The target is molybdenum cofactor biosynthesis protein from Corynebacterium.

Target sequence: MAEQIPGRGVVIVASTRAARGVYRDETGPRLASWLEGRGLEVGEPRVVADRDVAAAVAEALAPPRPRVLITTGGTGIGPEDQTVEAVYPHLERELPGIVQELIRRGVEHGPASAVLTRGVAGLVGDTFVATLPGSPGAVEDGIAVIDPILGHLVGQARGGENHANHGSHGNHG

Starting binder sequence: MTPREVRAWFLRTPLTFLRTLAGIIIRYLESPDRGSAEGRRAFRRRLRMNFAFHRSQMRQIREEYREARRRERERRQ

Structure prediction before any mutation:
Amino acid sequence: MAEQIPGRGVVIVASTRAARGVYRDETGPRLASWLEGRGLEVGEPRVVADRDVAAAVAEALAPPRPRVLITTGGTGIGPEDQTVEAVYPHLERELPGIVQELIRRGVEHGPASAVLTRGVAGLVGDTFVATLPGSPGAVEDGIAVIDPILGHLVGQARGGENHANHGSHGNHG
Amino acid sequence: MTPREVRAWFLRTPLTFLRTLAGIIIRYLESPDRGSAEGRRAFRRRLRMNFAFHRSQMRQIREEYREARRRERERRQ
């Protein structure tokens, strides 16, 4: 079982069609279940239309802030895709390696169009934030990339937790 | 979108802008980097991003409102 991370988690789903009830979003519940499995208290995912994602993000990041905020959807190149622009002004420290790995996995295992996605990840104070594409496959890739390092990310964001000594034992170099 | 829906979006947008702006300012004032050149550069960058996004949203709202009004007039003919 992976390291438990007490605190709040928030999931925001940016999908105009899901917000209108055209279909039931399954990506939000998957993300919430993942974060709950890591020990976070996560309410229901907040499903919003793309035009409302900035308000939802700003509300989620108002004090008291969660430990983790994950968004899904709104990361493409279309005119309604606003999630990256809505999140980016909040980020104090960007973590571009996470986004690079997400794109790499998407290109290797998904459609060629995965290279067109845009995403950001980083810190807002002691809160870790990541934006994921809205497909089930992209959500699974996001979990695969973030889950192994999540405890380290939130520990270093606080500056007082010594998770940096979780180094690999297999370094025989 | 209807003209009413665009108007609601227009009314919400300044609140989002101000909430984000307040967060940027408060976190900067609480930051240990507050007086440093690096801290000031990051702060100005975040301010620019928030203003640029707000400007983009206001432009989109204006365009949506014009389109919504045009469709409404066409339906009345």

All structures and binding changes described here are computed predictions, and none has been confirmed by measurement.

The first mutant is M1H+R12F+R46Y+N50D. In the starting binder, Met1 rests against the target's Arg51 and Arg12 forms a salt bridge with its Asp52. Arg46 lies across target residues Pro89, Leu91 and Glu92, while Asn50 grazes Pro89. Where does this mutant stand relative to the starting design in predicted binding?

Far behind, with no reliable placement on the target. Removing a salt bridge and adding an acid near an already acidic surface could both hurt, but the substitutions cannot be judged separately. The starting design remains the running best.

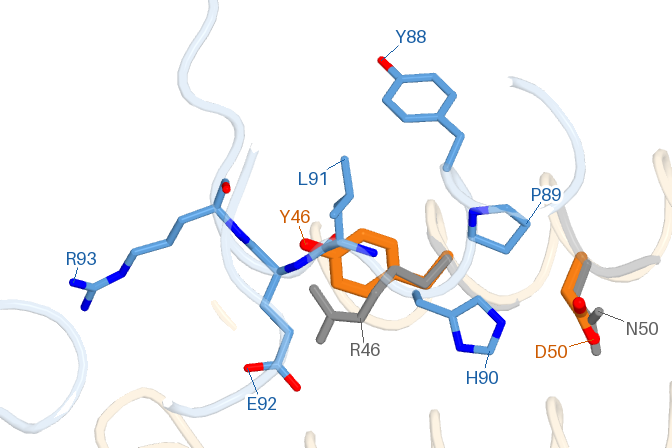
R46Y and N50D overlaid on the earlier design's pose near target residues Tyr88 to Arg93, with old side chains in gray, new ones in orange and target residues in blue. Each close-up shows one of several predicted models, with close polar atoms joined by dashes; the discussion ignores those that don't recur across predictions.

R46K+M49V+F53L+I61V changes the binder's second helix. Arg46 touches the target's Pro89, Leu91 and Glu92, Met49 touches Tyr88 and Pro89, and Phe53 covers Ala54, Gln82, Glu85 and Ala86. Ile61 has no lasting contact. Suppose we say this set would impair recognition of the target. True?

Not true; recognition is predicted to improve, and this mutant becomes the running best. Lys46 lies against Tyr88 and Pro89 and hydrogen bonds to the Leu91 backbone. Val49 adds Glu85 to its neighbors, Leu53 gives up only Ala54, and Val61 stays clear of the target. Elsewhere on the binder, Arg45 meets Tyr88, and Arg27 and Gln57 bond to the backbones of His90 and Arg51, respectively. Arg19 loses its close fit with Glu59, as does Arg27 with Val124. Smaller side chains may let the helix settle closer, though the credit belongs to the whole set.

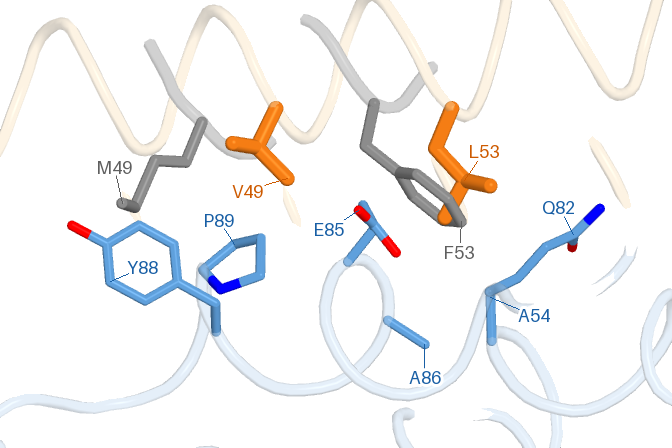
F53L and M49V beside the target's Ala54, Gln82, Glu85, Ala86, Tyr88 and Pro89.

R45E reverses the charge of the binder's Arg45, which now leans on the target's Tyr88. Does it compromise recognition?

No, predicted recognition is about the same, and the running best keeps its arginine. Glu45 leans on Tyr88 too, suggesting that this contact depends more on the side chain's flexible carbon stem than on its charge.

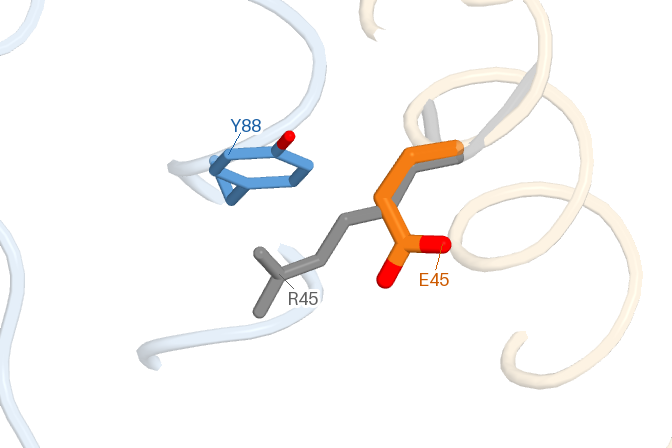
R45E next to the target's Tyr88.

N50T alters a second-helix residue that only brushes the target's Pro89. Is this mutant likely to gain or lose affinity?

Likely neither; predicted affinity holds, and the substitution is not kept. Thr50 is just as loosely associated with Pro89, so trading one small polar group for another here seems to matter little.

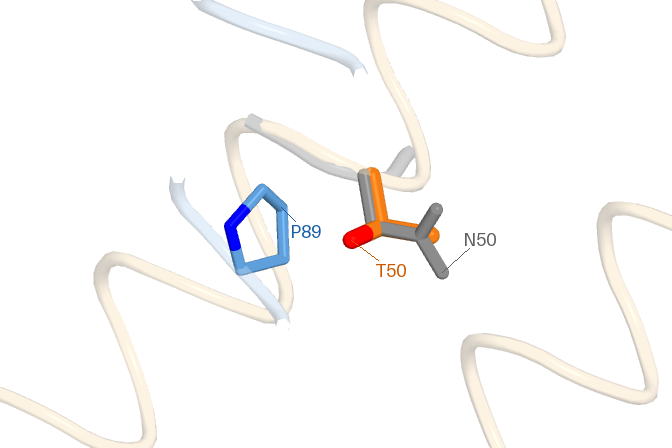
N50T near the target's Pro89.

K46L replaces the binder lysine that lies along the target's Tyr88 and Pro89 and bonds to the Leu91 backbone. If this were the only difference from the running best, would binding remain the same?

No, it is predicted to fall sharply, and the model no longer settles on a bound arrangement. Lys46 stays. Leucine offers a nonpolar surface, but its side chain cannot donate a hydrogen bond and has no charge to complement the nearby Glu92. The site probably wants a long side chain with a positive tip.

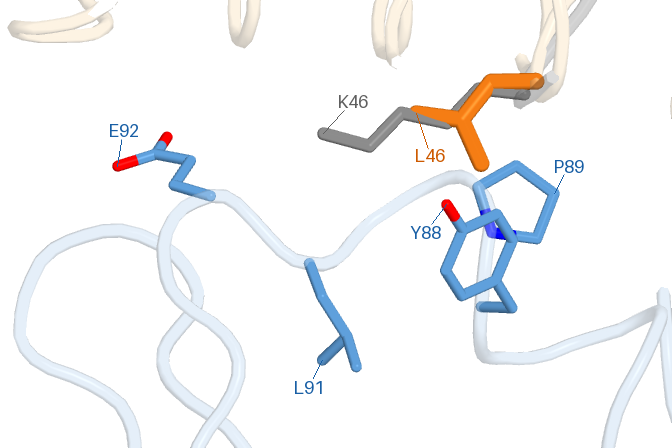
K46L superimposed on the earlier design's pose, with the target's Tyr88, Pro89, Leu91 and Glu92.

R19Q removes a charge from the binder's first helix, where Arg19 rests on the target's Ala58. Is it an upgrade over the running best?

No, it is predicted to be a sideways move, and Arg19 is retained. Gln19 makes a hydrogen bond to the Ala58 backbone. A new hydrogen bond need not bring a net gain, perhaps because both partners give up bonds to water to form it.

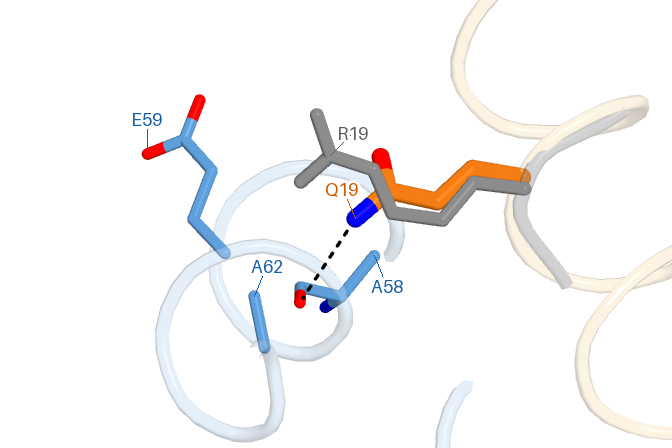
R19Q alongside the target's Ala58, Glu59 and Ala62.

R12E+K46Q+V49M+L53I involves both binder helices. Arg12 pairs with the target's Asp52 and touches Ala55, and Lys46 holds Tyr88, Pro89 and the Leu91 backbone. Val49 meets Glu85, Tyr88 and Pro89, and Leu53 meets Gln82, Glu85 and Ala86. Where does this mutant stand in predicted binding?

Far behind the running best, with no dependable docking, so it is dropped. Glu12 would put an acid opposite Asp52, and Gln46 removes the positive tip that seemed important when leucine was tried there. Either is a plausible cause, but the changes at 49 and 53 could also contribute.

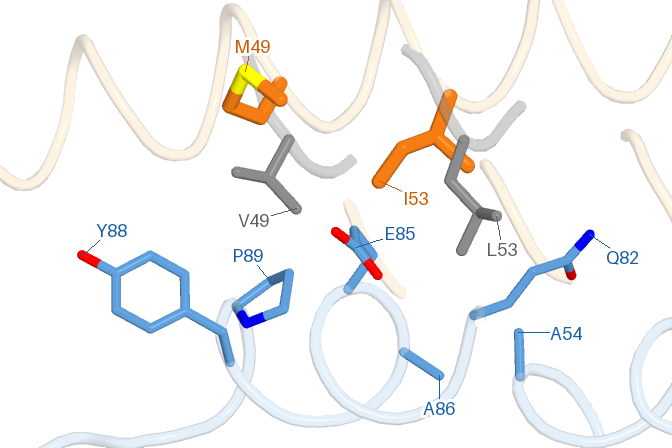
L53I and V49M laid over the earlier design's pose, facing the target's Ala54, Gln82, Glu85, Ala86, Tyr88 and Pro89.

In R12D+R19N+L53Y+Q57E, the binder residues replaced are Arg12 at the target's Asp52 and Ala55, Arg19 at Ala58, Leu53 at Gln82, Glu85 and Ala86, and Gln57, which bonds to the Arg51 backbone. The claim is that this would impair recognition. True?

True, recognition is predicted to suffer badly, and no convincing complex emerges. The running best stands. The set makes the binder much more negative against a surface bearing Asp52, Glu59 and Glu85, so repulsion is a reasonable guess. Tyr53 may also be awkward, although the starting design accommodated an aromatic ring there.

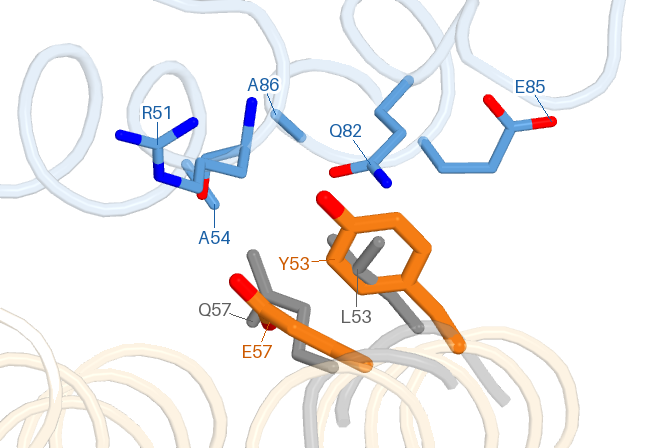
L53Y and Q57E overlaid on the earlier design's pose near the target's Arg51, Ala54, Gln82, Glu85 and Ala86.

R45Y puts an aromatic ring on the binder where Arg45 lies against the target's Tyr88. Does it compromise recognition?

Yes, severely in the prediction, which finds no trustworthy binding position. Arg45 stays. Since glutamate was tolerated, losing the positive charge is unlikely to be the whole explanation. A broad, rigid ring may be unable to fit beside Tyr88 as a flexible chain can.

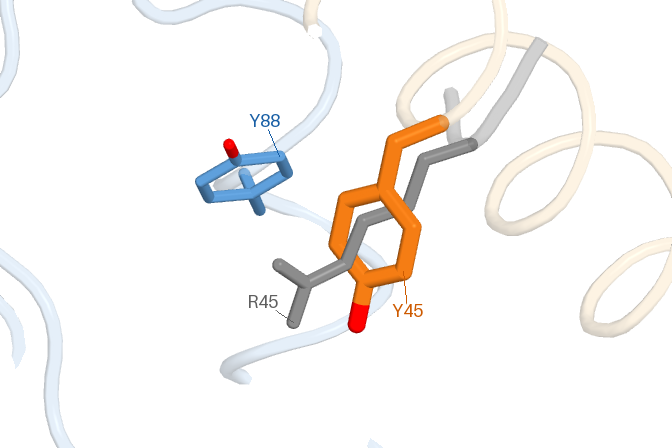
R45Y with the target's Tyr88.

I24L swaps the first-helix isoleucine that presses on the target's Pro89 for its isomer. Should we expect affinity to rise or fall?

Predicted affinity falls, and Ile24 is kept. Leu24 makes only glancing contact with Pro89, and a new bond from the binder's Arg27 to the Pro89 backbone does not make up for it. Isoleucine branches closer to the main chain, which probably puts its bulk where the proline ring can meet it.

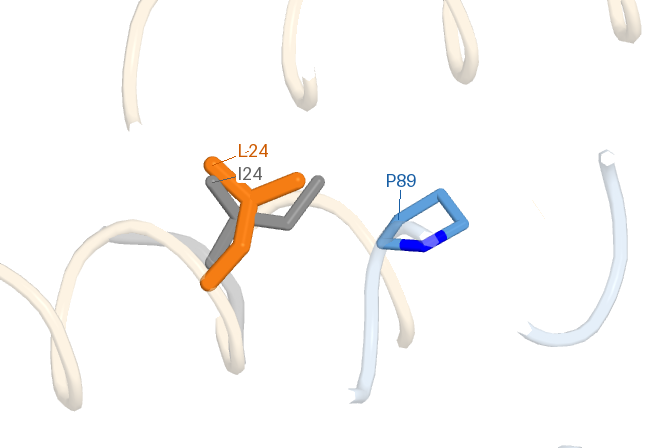
I24L beside the target's Pro89.

A42N changes a second-helix alanine that has no consistent contact with the target. With only this difference from the running best, would binding remain the same?

Yes, it is predicted to stay about level, and the substitution is left behind. Asn42 does not engage the target either, so its amide apparently has nothing to add.

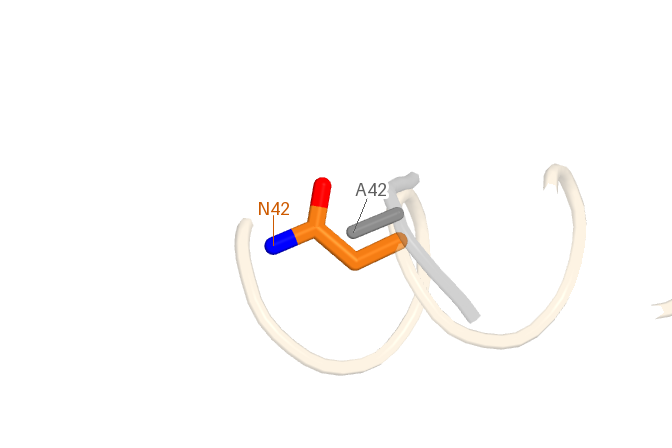
A42N, with no target residue close enough to be drawn.

T20V exchanges a hydroxyl for a methyl group on the binder's first helix, where Thr20 touches the target's His90. Is it an upgrade for binding?

Yes, it is a predicted upgrade, and Val20 joins the running best. Valine keeps the His90 contact, while the binder's Arg27 loses its bond to the His90 backbone. The two side chains have nearly the same shape, so the likely benefit is that a nonpolar group is easier to bury than a hydroxyl with no bonding partner on the target.

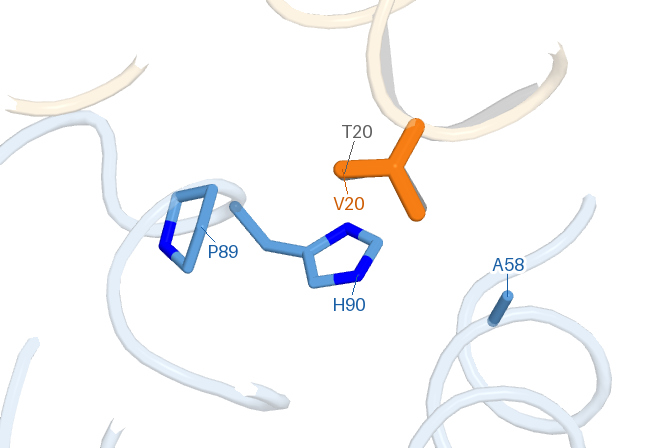
T20V among the target's Ala58, Pro89 and His90.

P14V replaces a proline in the binder's first helix that makes no sustained contact with the target. How does this mutant compare with the running best?

It comes out ahead in predicted binding and becomes the new running best. Val14 makes no sustained contact either, and the binder loses the contact of Val20 with His90 and the bond from Gln57 to the Arg51 backbone. The contacts therefore do not explain the gain. Proline lacks the backbone NH that helices use for hydrogen bonding, so replacing it may steady the helix or adjust its path.

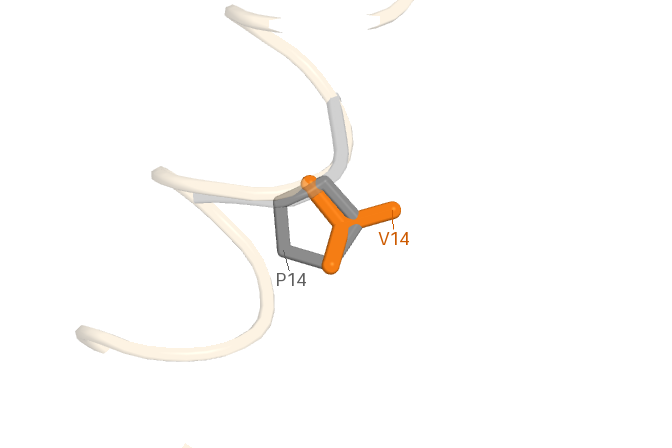
P14V, with no target residue near enough to appear.

V49H changes the binder valine nestled against the target's Glu85, Tyr88 and Pro89. Is it true that this would impair recognition?

True, and the predicted loss is large, so Val49 stays. His49 still reaches Glu85 and Tyr88 but loses Pro89. A flat, polar ring seems a poor match for a spot that has accepted the nonpolar side chains of methionine and valine.

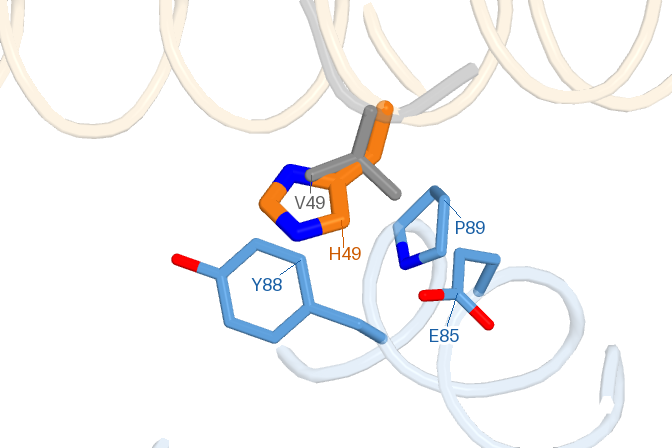
V49H against the target's Glu85, Tyr88 and Pro89.

V49N puts a small amide in place of the same valine, amid the target's Glu85, Tyr88 and Pro89. Does it compromise recognition?

Yes, predicted recognition is much poorer, and valine is again retained. Asn49 hydrogen bonds to the Glu85 backbone and touches Tyr88, but the Pro89 contact disappears, as does that between the binder's Leu53 and Ala86. Asparagine is close to valine in size, so this result and the histidine one together point to a need for nonpolar contact with Pro89.

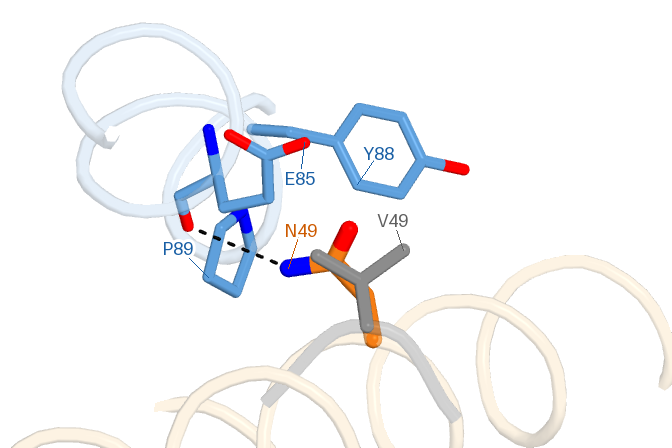
V49N against the target's Glu85, Tyr88 and Pro89.

R19V shortens the binder's Arg19, which by now only skims the target's Ala58 and Glu59. Is a gain or a loss of affinity more likely?

Neither; affinity is expected to hold, and the running best is unchanged. Val19 has no regular contact with the target, while the neighboring Val20 regains His90. With both glutamine and valine tolerated, position 19 appears to contribute little.

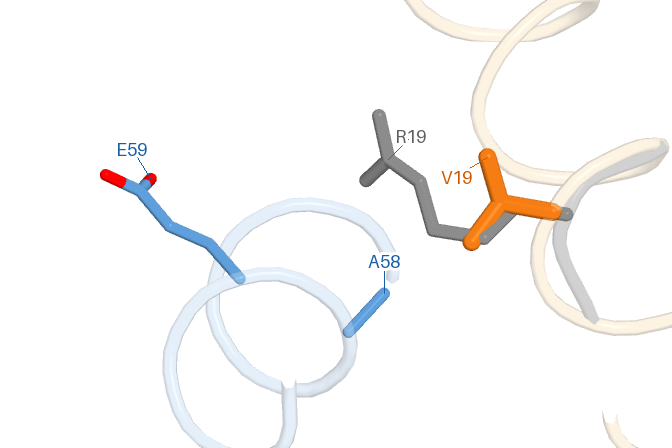
R19V near the target's Ala58 and Glu59.

T16M lengthens the first-helix threonine that sits against the target's Ala54 and Ala55. If nothing else were substituted, would binding remain the same?

No, it is predicted to drop steeply, so Thr16 stays. Met16 touches Ala54 but not Ala55, and the binder also loses the contacts of Val20 with Pro89 and Leu53 with Ala86. Alanines let a partner helix approach closely, and a long side chain here may wedge the two proteins apart.

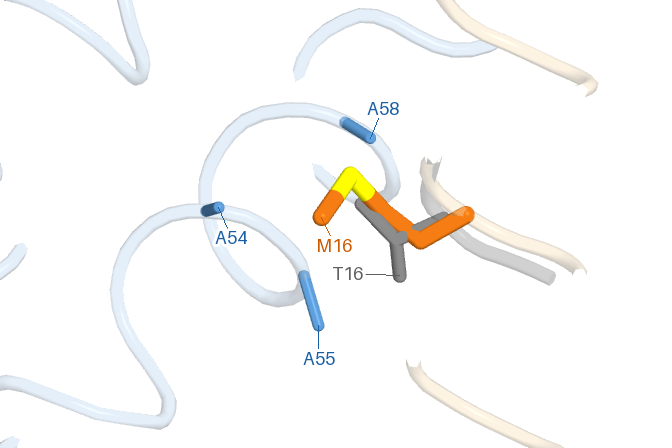
T16M facing the target's Ala54, Ala55 and Ala58.

T16Y+V49I+Q57L+Q60R replaces the binder's Thr16, on the target's Ala54 and Ala55, and Val49, on Glu85, Tyr88 and Pro89. It also replaces Gln57, which lightly touches Arg51, Ala54 and Gln82, and Gln60, which lightly touches Pro79 and Gln82. Is this an upgrade?

No, it is a large predicted downgrade with no credible bound structure, and it is not carried forward. Crowding by Tyr16 would fit the methionine result, but this mutant cannot separate that from the effects of the other substitutions.

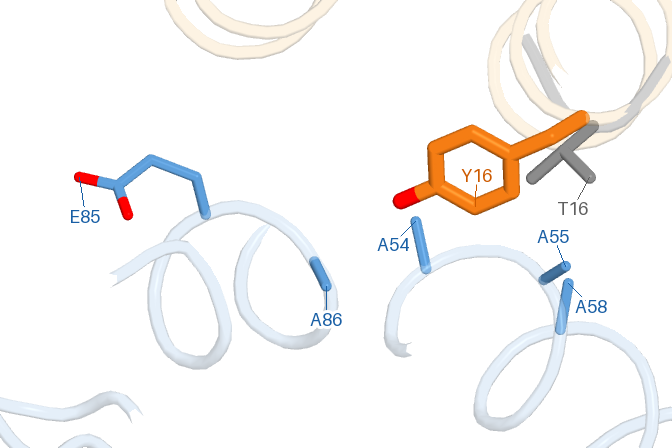
T16Y superimposed on the earlier design's pose, with the target's Ala54, Ala55, Ala58, Glu85 and Ala86.

The best design overall carries P14V+T20V+R46K+M49V+F53L+I61V. It is predicted to bind far better than the starting design, and its interface is modelled with confidence.

Final binder sequence: MTPREVRAWFLRTVLTFLRVLAGIIIRYLESPDRGSAEGRRAFRRKLRVNFALHRSQMRQVREEYREARRRERERRQ

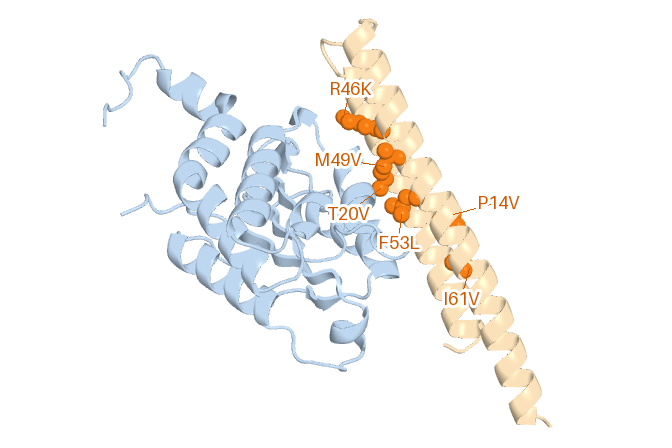
The final complex, with the target in pale blue, the binder in pale orange and the side chains that differ from the start as orange spheres.

The predictions favor a binder that surrounds the target's Tyr88 and Pro89 with closely fitting side chains. Val20, Ile24 and Val49 supply compact, nonpolar contact with Pro89, and Leu53 extends the interface over Gln82, Glu85 and Ala86. Position 46 appears to need a long, positive side chain, with lysine bonding to the Leu91 backbone. Position 45 suits a flexible chain against Tyr88. In the final model its arginine also bonds to that tyrosine and pairs with Glu94, though the charge seemed dispensable when tested earlier. Arg27 bonds to the Pro89 backbone and lies against His90 and Glu92.

At the other end of the site, the predictions favor a small residue such as Thr16 against the target's Ala54 and Ala55. The binder's Trp9 rests on Arg51 and its Arg12 pairs with Asp52, although neither was varied alone. Valine is preferred to proline at 14, and positions 19, 42 and 50 tolerate the single substitutions tried. The changes to avoid are bulk at 16, leucine at 24 or 46, tyrosine at 45, polar side chains at 49 and, more tentatively, acids facing Asp52.